# Antibody substitutions against a Polymorphobacter N-acetyltransferase

The target is a GNAT superfamily N-acetyltransferase from Polymorphobacter.

Target sequence: MIRPAIHADIPLLPAIEAAAAMLFRGTHVDGFADAWPNRPETFARAHRAGLLWIAEQDGVPAGFVFGEACPEGLYVRELSVAPRAQQRGLGAALMRTAIAHARALGWGRVLLTTDRTLPWNAPFYARLGFVLVDDAIPPTLRARLAQQARDGFPMQHRCAMLLDCHEQGTAFTAGA

Starting Fv, numbered sequentially along each chain: VH: QVQLLESGAELARPGASVKLSCKASGYKFIWYNMQWVRQRPGQGLEWIGAIDPSDGDTRYSQKFKGKATLTADTSSSTASMQLSSLASEDSAVYYCARMRQDDAYWGQGTSVTVSS VL: DIQMTQSPSSLSASLGGKVTITCKANQDLMDLIAWYQHKPGKGPRLLIYYAKTLKSGISSRFSGSGSGRDYSFSISNLEPEDAATYYCLQHVNPPRTFGGGTKLEIK

Backbone model:
Amino acid sequence: MIRPAIHADIPLLPAIEAAAAMLFRGTHVDGFADAWPNRPETFARAHRAGLLWIAEQDGVPAGFVFGEACPEGLYVRELSVAPRAQQRGLGAALMRTAIAHARALGWGRVLLTTDRTLPWNAPFYARLGFVLVDDAIPPTLRARLAQQARDGFPMQHRCAMLLDCHEQGTAFTAGA
Amino acid sequence: QVQLLESGAELARPGASVKLSCKASGYKFIWYNMQWVRQRPGQGLEWIGAIDPSDGDTRYSQKFKGKATLTADTSSSTASMQLSSLASEDSAVYYCARMRQDDAYWGQGTSVTVSS
Amino acid sequence: DIQMTQSPSSLSASLGGKVTITCKANQDLMDLIAWYQHKPGKGPRLLIYYAKTLKSGISSRFSGSGSGRDYSFSISNLEPEDAATYYCLQHVNPPRTFGGGTKLEIK
Repeated sequence: MIRPAIHADIPLLPAIEAAAAMLFRGTHVDGFADAWPNRPETFARAHRAGLLWIAEQDGVPAGFVFGEACPEGLYVRELSVAPRAQQRGLGAALMRTAIAHARALGWGRVLLTTDRTLPWNAPFYARLGFVLVDDAIPPTLRARLAQQARDGFPMQHRCAMLLDCHEQGTAFTAGA
Repeated sequence: QVQLLESGAELARPGASVKLSCKASGYKFIWYNMQWVRQRPGQGLEWIGAIDPSDGDTRYSQKFKGKATLTADTSSSTASMQLSSLASEDSAVYYCARMRQDDAYWGQGTSVTVSS
Repeated sequence: DIQMTQSPSSLSASLGGKVTITCKANQDLMDLIAWYQHKPGKGPRLLIYYAKTLKSGISSRFSGSGSGRDYSFSISNLEPEDAATYYCLQHVNPPRTFGGGTKLEIK
């Protein structure tokens, strides 16, 4: 079940984020497994903006997605699903909810940055209809990539992706 | 092989400051947080704080806010901790550590003695 | 901040016996809790992570259990070298928090 967050969810989200990051252990971005979760204040801002959604499993929060409004539309900041709840389509359901919200508001695009090759990163988003952007990268994504370069990310593996909210004639694939 | 080499023992007067260093080798320094832990004589382990070397962001235990200041120099792969306004209760062994979910590497410890 | 309440603070046990140490957190840790052994003159040693996963090279006499806010650590078939102080550590979110420690004596 996917729903908007309530304030009481926020204290639980860092644990979900930290647990989900363990997927990066042993990859070319092994250090991401040790990244600090987003601060509660960051989640609270997304919640007040109506841009934080929860996936429940058995009545308990097990995943989330949040983003920020930007000039181009919705910038997705984080998608995390707890390891015990993975491979059940919750990540796709969270993303579809965020995309539907952006469309309902008439926003032009949904934007994110991710790893180019990891199966749960760019290939996952591609199955939801996101496309890679190598030329004419939107200003919001250019700023995020520049920050990631300063943070020491292996930039050969980083990419910018977007989904055009106004291309509704394209069939969506079945979610995971 | 991951190695953390701490600076030598410190003897200080009450009210002084000291700066401890921790030189890392054997891994990509900016990819992993560096943490600091102390143990006073006869006491348990106390987590002091941590630094993300990639952007300099820091986190501190409430007890050590204002006491400890963490920095990192990526060009030398060295994390540092400055302890200010030293008192006798700051006499301890201080460790740097790369503590991960499933692995941990510790420096050899630096003794700080504050003599009145 | 996440608070960790570890008990007991000390205990004494016989060779070949079993002991259990507990940690209670003030929030769900999602199993992101570790157990460390610390002996005088040595650096702490990681025994168990993710609440229940035994670190490679650590004896299976050590075990972890629990979920949510309540976690336990046990040592079976006690040996003399098990005399140490044991700590839980939450690895969810900074500031990191050690439990108060449990000093184990073998009699």

All structures and binding outcomes here are computer predictions, not measurements.

## Round 1: heavy aspartate 55 to proline, arginine 59 to serine and arginine 100 to lysine

Computed binding drops sharply. In the starting design, heavy Arg100 forms salt bridges with target Asp30 and Asp34, while heavy Arg59 rests on target Trp36. Heavy Asp55 and Arg59 also sit near like charges, but any relief from removing them appears outweighed. Lysine may span two carboxylates less well than arginine, though the variant cannot be placed reliably enough to check.

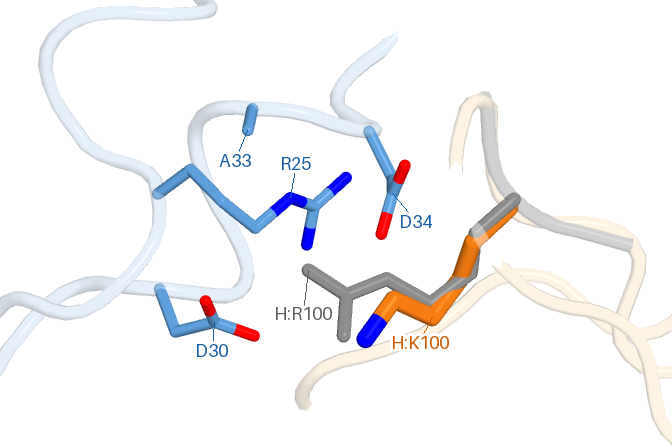
Heavy arginine 100 to lysine near target Asp30 and Asp34, with the old side chain gray, the new one orange and the target blue. The close-ups each come from a single predicted structure, whose polar contacts are dashed; a bond that most other predictions lack is treated as absent in the text.

## Round 2: heavy tryptophan 31 to phenylalanine, asparagine 33 to methionine and alanine 50 to isoleucine

The predicted effect is strongly negative, and no dependable complex emerges. Heavy Trp31 originally touches target His28, Val29 and Pro154. Heavy Asn33 and Ala50 meet target Trp36, with Asn33 also hydrogen bonding to the target's Asp34 backbone. Lost contact or crowding around Trp36 could each contribute.

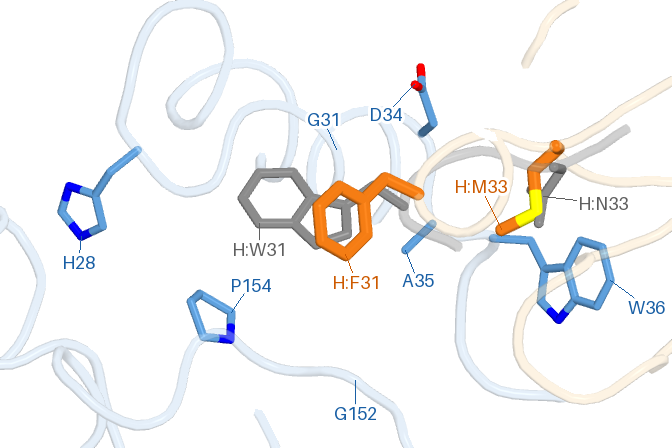
Heavy tryptophan 31 to phenylalanine and asparagine 33 to methionine, near target His28, Asp34 and Trp36.

## Round 3: light tyrosine 50 to phenylalanine

Predicted binding is reduced. Light Tyr50 lies against target Met22, whereas phenylalanine keeps no consistent contact. Only the hydroxyl differs, so it may help position the ring.

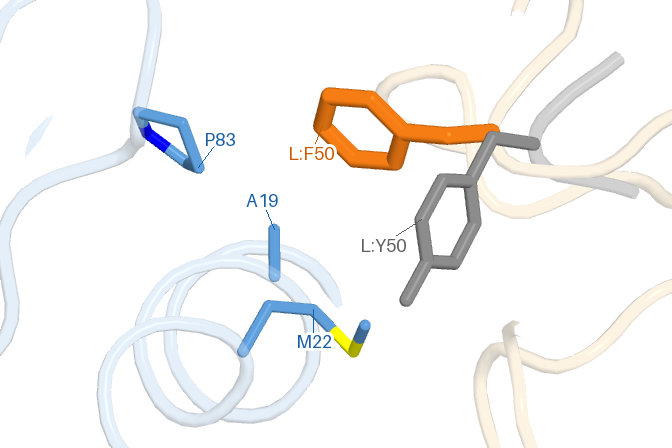
Light tyrosine 50 to phenylalanine beside target Met22.

## Round 4: heavy isoleucine 30 to threonine and aspartate 102 to threonine, light methionine 30 to tyrosine

These substitutions are expected to reduce affinity. Light Tyr30 reaches beyond methionine's partners, target Ala15 and Arg84, to Ile16, Ala19 and Ala82. However, heavy position 102 loses its salt bridge to target Arg25, and heavy Tyr32 its hydrogen bond to target Asp30. Heavy position 30 gives up only a glancing contact. The polar losses may outweigh the added packing.

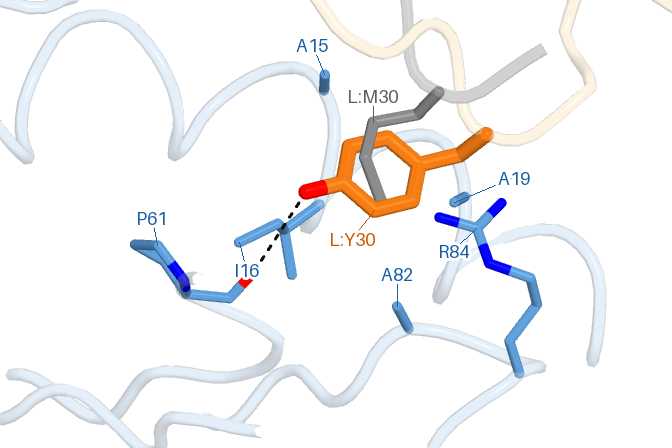
Light methionine 30 to tyrosine among target Ala15, Ile16 and Arg84.

## Round 5: light proline 94 to alanine

Computed binding goes up, making this the running best. Alanine keeps proline's contact with target Trp36, and light Arg96 now joins it. Heavy Asp52 and Asp57 stop packing against that ring, and heavy Asn33 loses its backbone hydrogen bond. A less constrained loop may let the tryptophan settle toward the light chain.

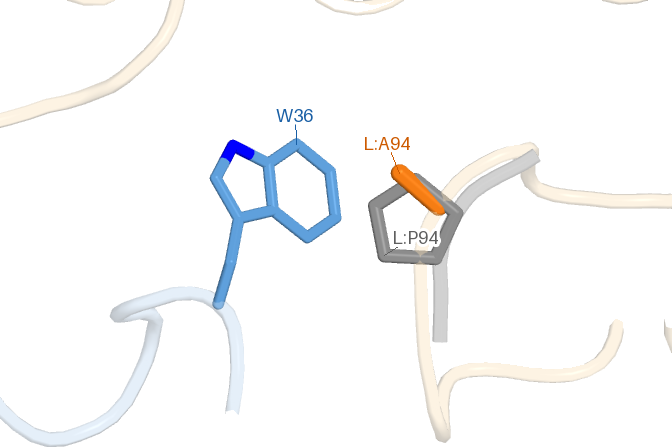
Light proline 94 to alanine beside target Trp36.

## Round 6: heavy asparagine 33 to tyrosine and aspartate 52 to asparagine, light methionine 30 to tyrosine

Against the new running best, the predicted effect is negative. Heavy position 33 still meets target Trp36, position 52 stays disengaged, and light Tyr30 adds a hydrogen bond to the target's Pro61 backbone. Meanwhile, heavy Tyr32 and Arg100 lose hydrogen bonds to target Asp30, which may be part of the cost.

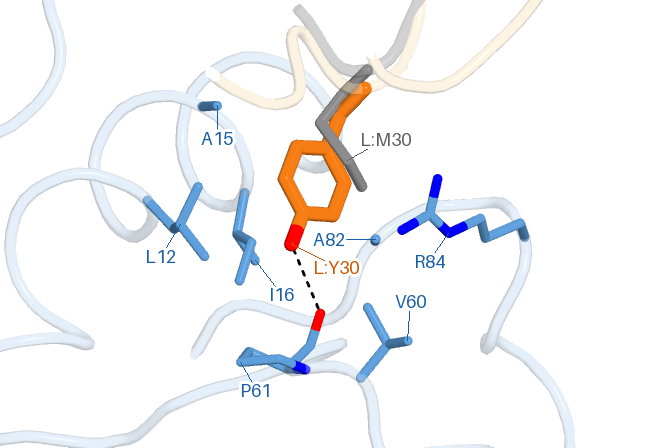
Light methionine 30 to tyrosine near target Leu12, Pro61 and Arg84.

## Round 7: light methionine 30 to tyrosine

With this substitution alone, computed binding goes down. Tyrosine retains methionine's contacts with target Ala15 and Ile16, adding Arg84 and the Pro61 backbone bond. These contacts don't explain the decline.

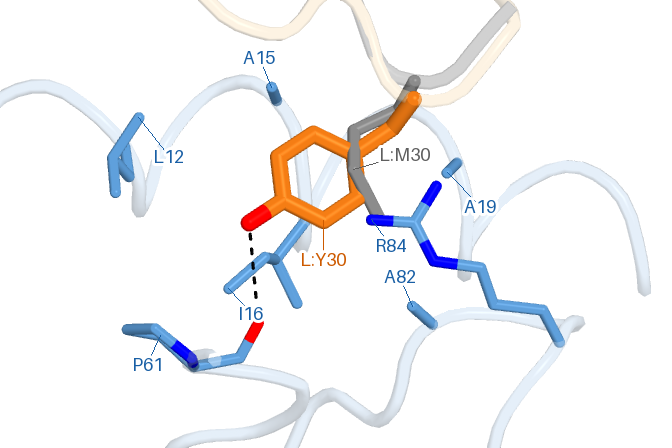
Light methionine 30 to tyrosine beside target Ala15, Ile16 and Pro61.

## Round 8: heavy tryptophan 31 to leucine and arginine 100 to histidine, light asparagine 93 to phenylalanine

Predicted binding is greatly reduced, and the binding geometry becomes uncertain. In the running best, heavy Trp31 only grazes the target and light Asn93 touches target Pro37. Heavy Arg100 seems the likeliest loss, since histidine is short, mostly neutral and poorly suited to its salt bridges.

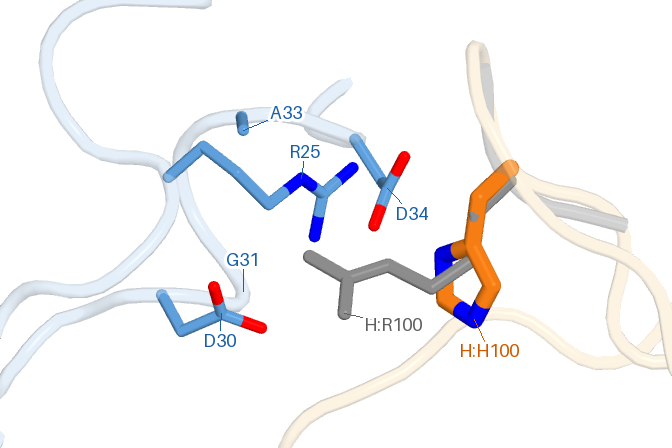
Heavy arginine 100 to histidine near target Asp30 and Asp34.

## Round 9: heavy aspartate 102 to histidine, light aspartate 31 to glutamate and alanine 94 to aspartate

Computed binding falls steeply, leaving no trustworthy pose. Light Asp31 is peripheral, but the other substitutions remove the acidic partner of target Arg25 and put a charge where alanine meets target Trp36. Burying a carboxylate against that ring could be costly.

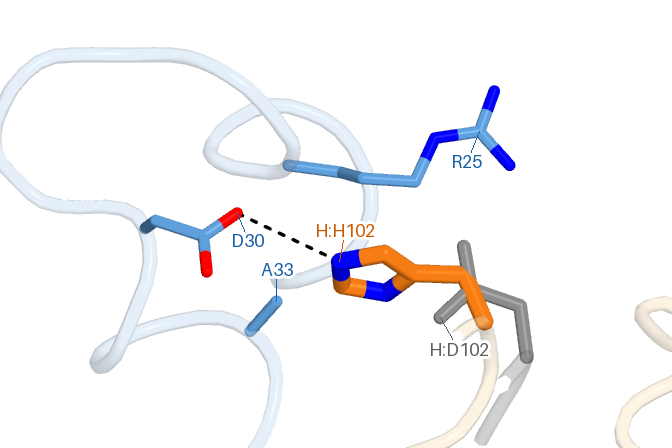
Heavy aspartate 102 to histidine near target Arg25.

## Round 10: heavy tyrosine 32 to leucine and aspartate 57 to lysine, light aspartate 31 to serine

This set is expected to reduce affinity severely. Both aspartates make only marginal contact beforehand. Leucine cannot reproduce heavy Tyr32's hydrogen bond to target Asp30, and heavy Lys57 might repel target Arg39, but without a credible structure both explanations remain guesses.

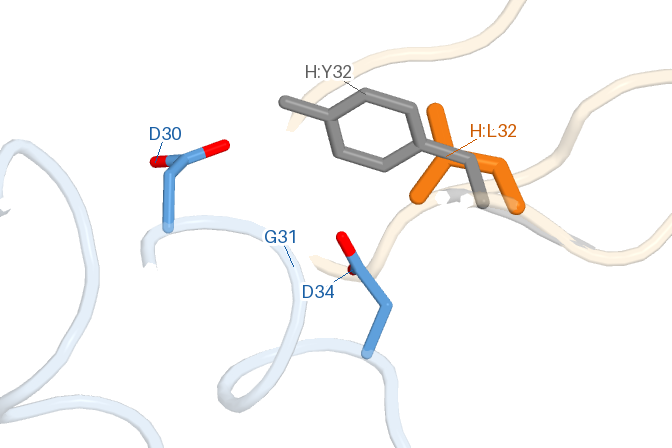
Heavy tyrosine 32 to leucine near target Asp30 and Gly31.

## Round 11: heavy arginine 59 to methionine and arginine 100 to tyrosine, light alanine 94 to leucine

The predicted effect is large and negative, with the antibody's placement unresolved. Tyrosine lacks the charge that pairs heavy Arg100 with target Asp30 and Asp34, a plausible cause. The other substitutions both alter contacts with target Trp36, so they may share the blame.

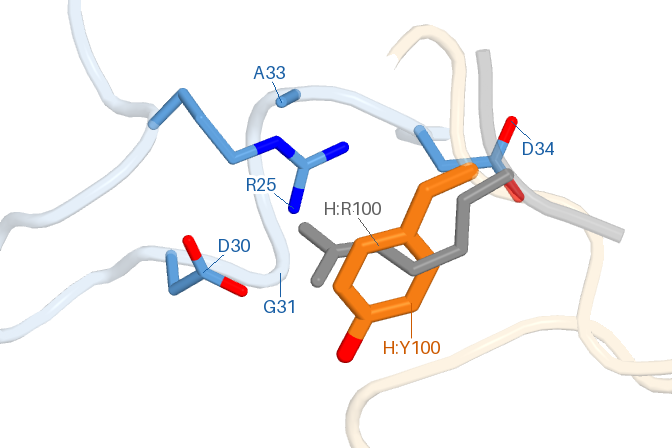
Heavy arginine 100 to tyrosine near target Arg25, Asp30 and Asp34.

## Round 12: heavy glutamine 101 to lysine, light methionine 30 to tyrosine

Predicted binding is improved, and both substitutions enter the running best. Heavy Lys101 keeps glutamine's contacts with target Met22 and Asp34, while adding packing against Ala18 and a hydrogen bond to the Ala33 backbone. Lysine suits such a site, offering a long nonpolar stem and an amine for backbone carbonyls.

Light Tyr30 again bonds to target Pro61. Since tyrosine alone is unfavorable in round 7, lysine appears to make the difference, either by itself or in cooperation with it.

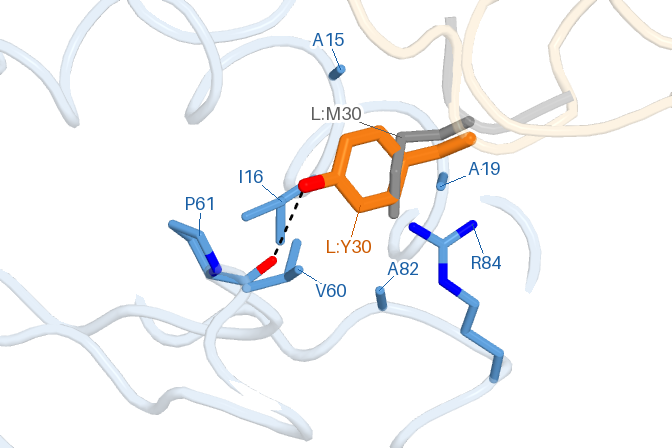
Light methionine 30 to tyrosine among target Ile16, Pro61, Ala82 and Arg84.

## Round 13: light valine 92 to leucine

Computed binding goes down by a wide margin. Leucine extends valine's contact with target Ala15 to Ala19. However, light Tyr30 loses target Ile16 and its Pro61 bond, and heavy Lys101 leaves target Ala18. Despite new contacts elsewhere, the longer side chain seems to disturb the fit along this helix.

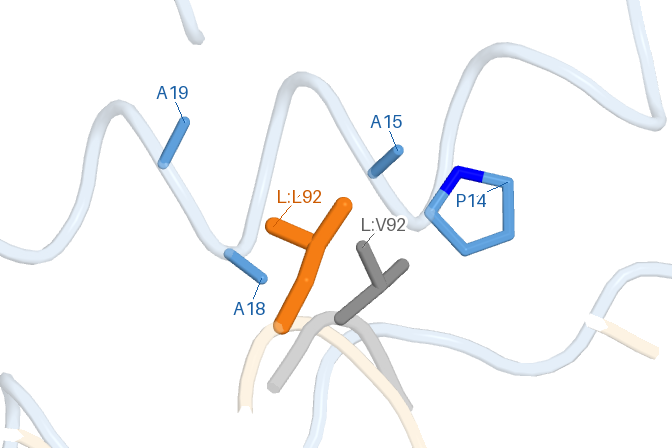
Light valine 92 to leucine beside target Ala15 and Ala19.

## Round 14: heavy aspartate 57 to serine and aspartate 102 to histidine

Predicted binding is essentially unchanged, so the running best stands. Heavy position 57 loses only faint contacts, and heavy His102 still leans on target Arg25 without the salt bridge. That bridge therefore looks dispensable here, which cautions against blaming it for rounds 4 and 9.

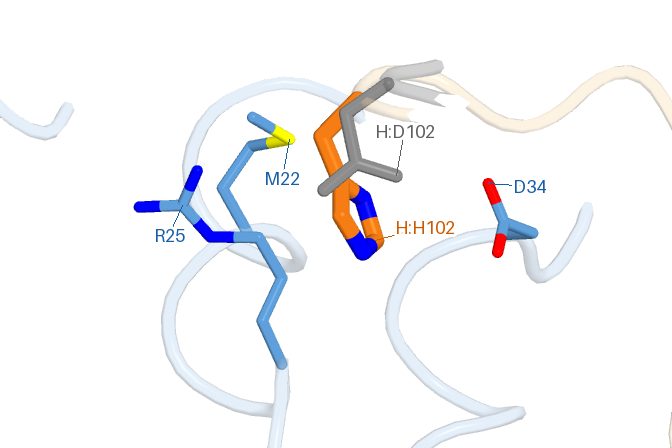
Heavy aspartate 102 to histidine near target Met22, Arg25 and Asp34.

## Round 15: heavy isoleucine 30 to threonine and asparagine 33 to tyrosine, light histidine 91 to leucine

This combination is expected to enhance affinity and becomes the running best. Neither heavy position 30 nor light position 91 consistently touches the target, before or after. Heavy Tyr33 offers target Trp36 an aromatic partner, and heavy Lys101 gains a hydrogen bond to the target's Ala18 backbone, although heavy Tyr32 loses its bond to target Asp30. Both heavy substitutions also appear in unfavorable sets, so the benefit may depend on context, and no single change can claim it.

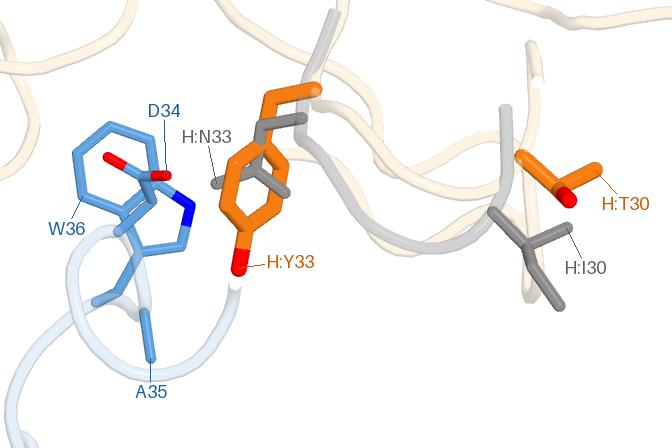
Heavy asparagine 33 to tyrosine and isoleucine 30 to threonine, with target Asp34, Ala35 and Trp36.

## Round 16: light leucine 32 to isoleucine, valine 92 to phenylalanine and arginine 96 to lysine

Computed binding plunges, and no convincing complex forms. Beforehand, light Leu32 and Val92 cover target Ala15, Ala18 and Ala19, while light Arg96 meets target Trp36. Phenylalanine may crowd the helix, as leucine seems to in round 13, though its effect is not isolated.

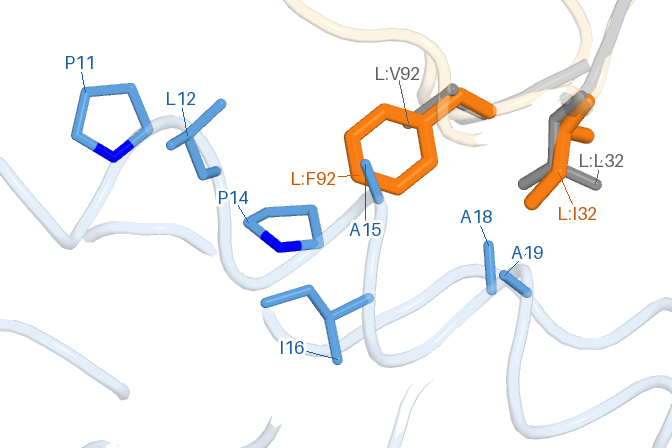
Light valine 92 to phenylalanine and leucine 32 to isoleucine, overlaid on the earlier pose near target Ala15, Ala18 and Ala19.

## What the predictions favor

The best design comes from round 15, with predicted binding far above the start. It carries heavy Thr30, Tyr33 and Lys101, plus light Tyr30, Leu91 and Ala94.

Final sequence: VH: QVQLLESGAELARPGASVKLSCKASGYKFTWYYMQWVRQRPGQGLEWIGAIDPSDGDTRYSQKFKGKATLTADTSSSTASMQLSSLASEDSAVYYCARMRKDDAYWGQGTSVTVSS VL: DIQMTQSPSSLSASLGGKVTITCKANQDLYDLIAWYQHKPGKGPRLLIYYAKTLKSGISSRFSGSGSGRDYSFSISNLEPEDAATYYCLQLVNAPRTFGGGTKLEIK

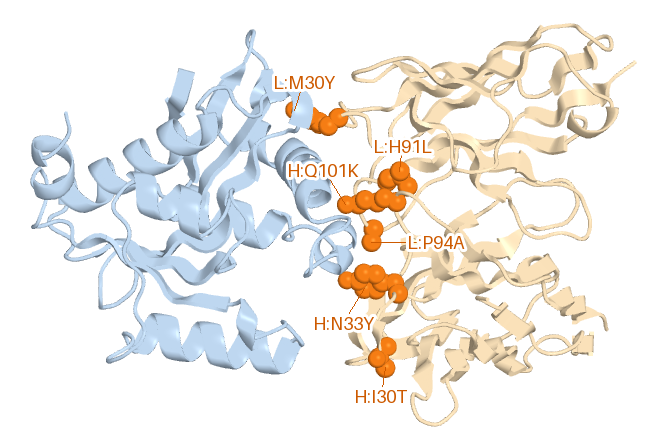
The final complex, with the target pale blue, the binder pale orange and the changed side chains as orange spheres.

The predictions favor two positive side chains on the heavy chain: Arg100 for target Asp30 and Asp34, and Lys101 to lie against target Met22 and reach backbone carbonyls. Around target Trp36, they favor a small alanine at light 94, accompanied by light Arg96 and heavy Tyr33 and Arg59.

Along the target's alanine-rich helix, the preferred arrangement has nonpolar light Leu32 and compact light Val92, with light Tyr50 keeping its hydroxyl. Light Tyr30 features in a gain only alongside heavy Lys101.

The clearest thing to avoid is extra bulk at light 92. Replacing heavy Arg100, or putting a large or charged residue at light 94, also looks risky, though that evidence comes only from combined substitutions.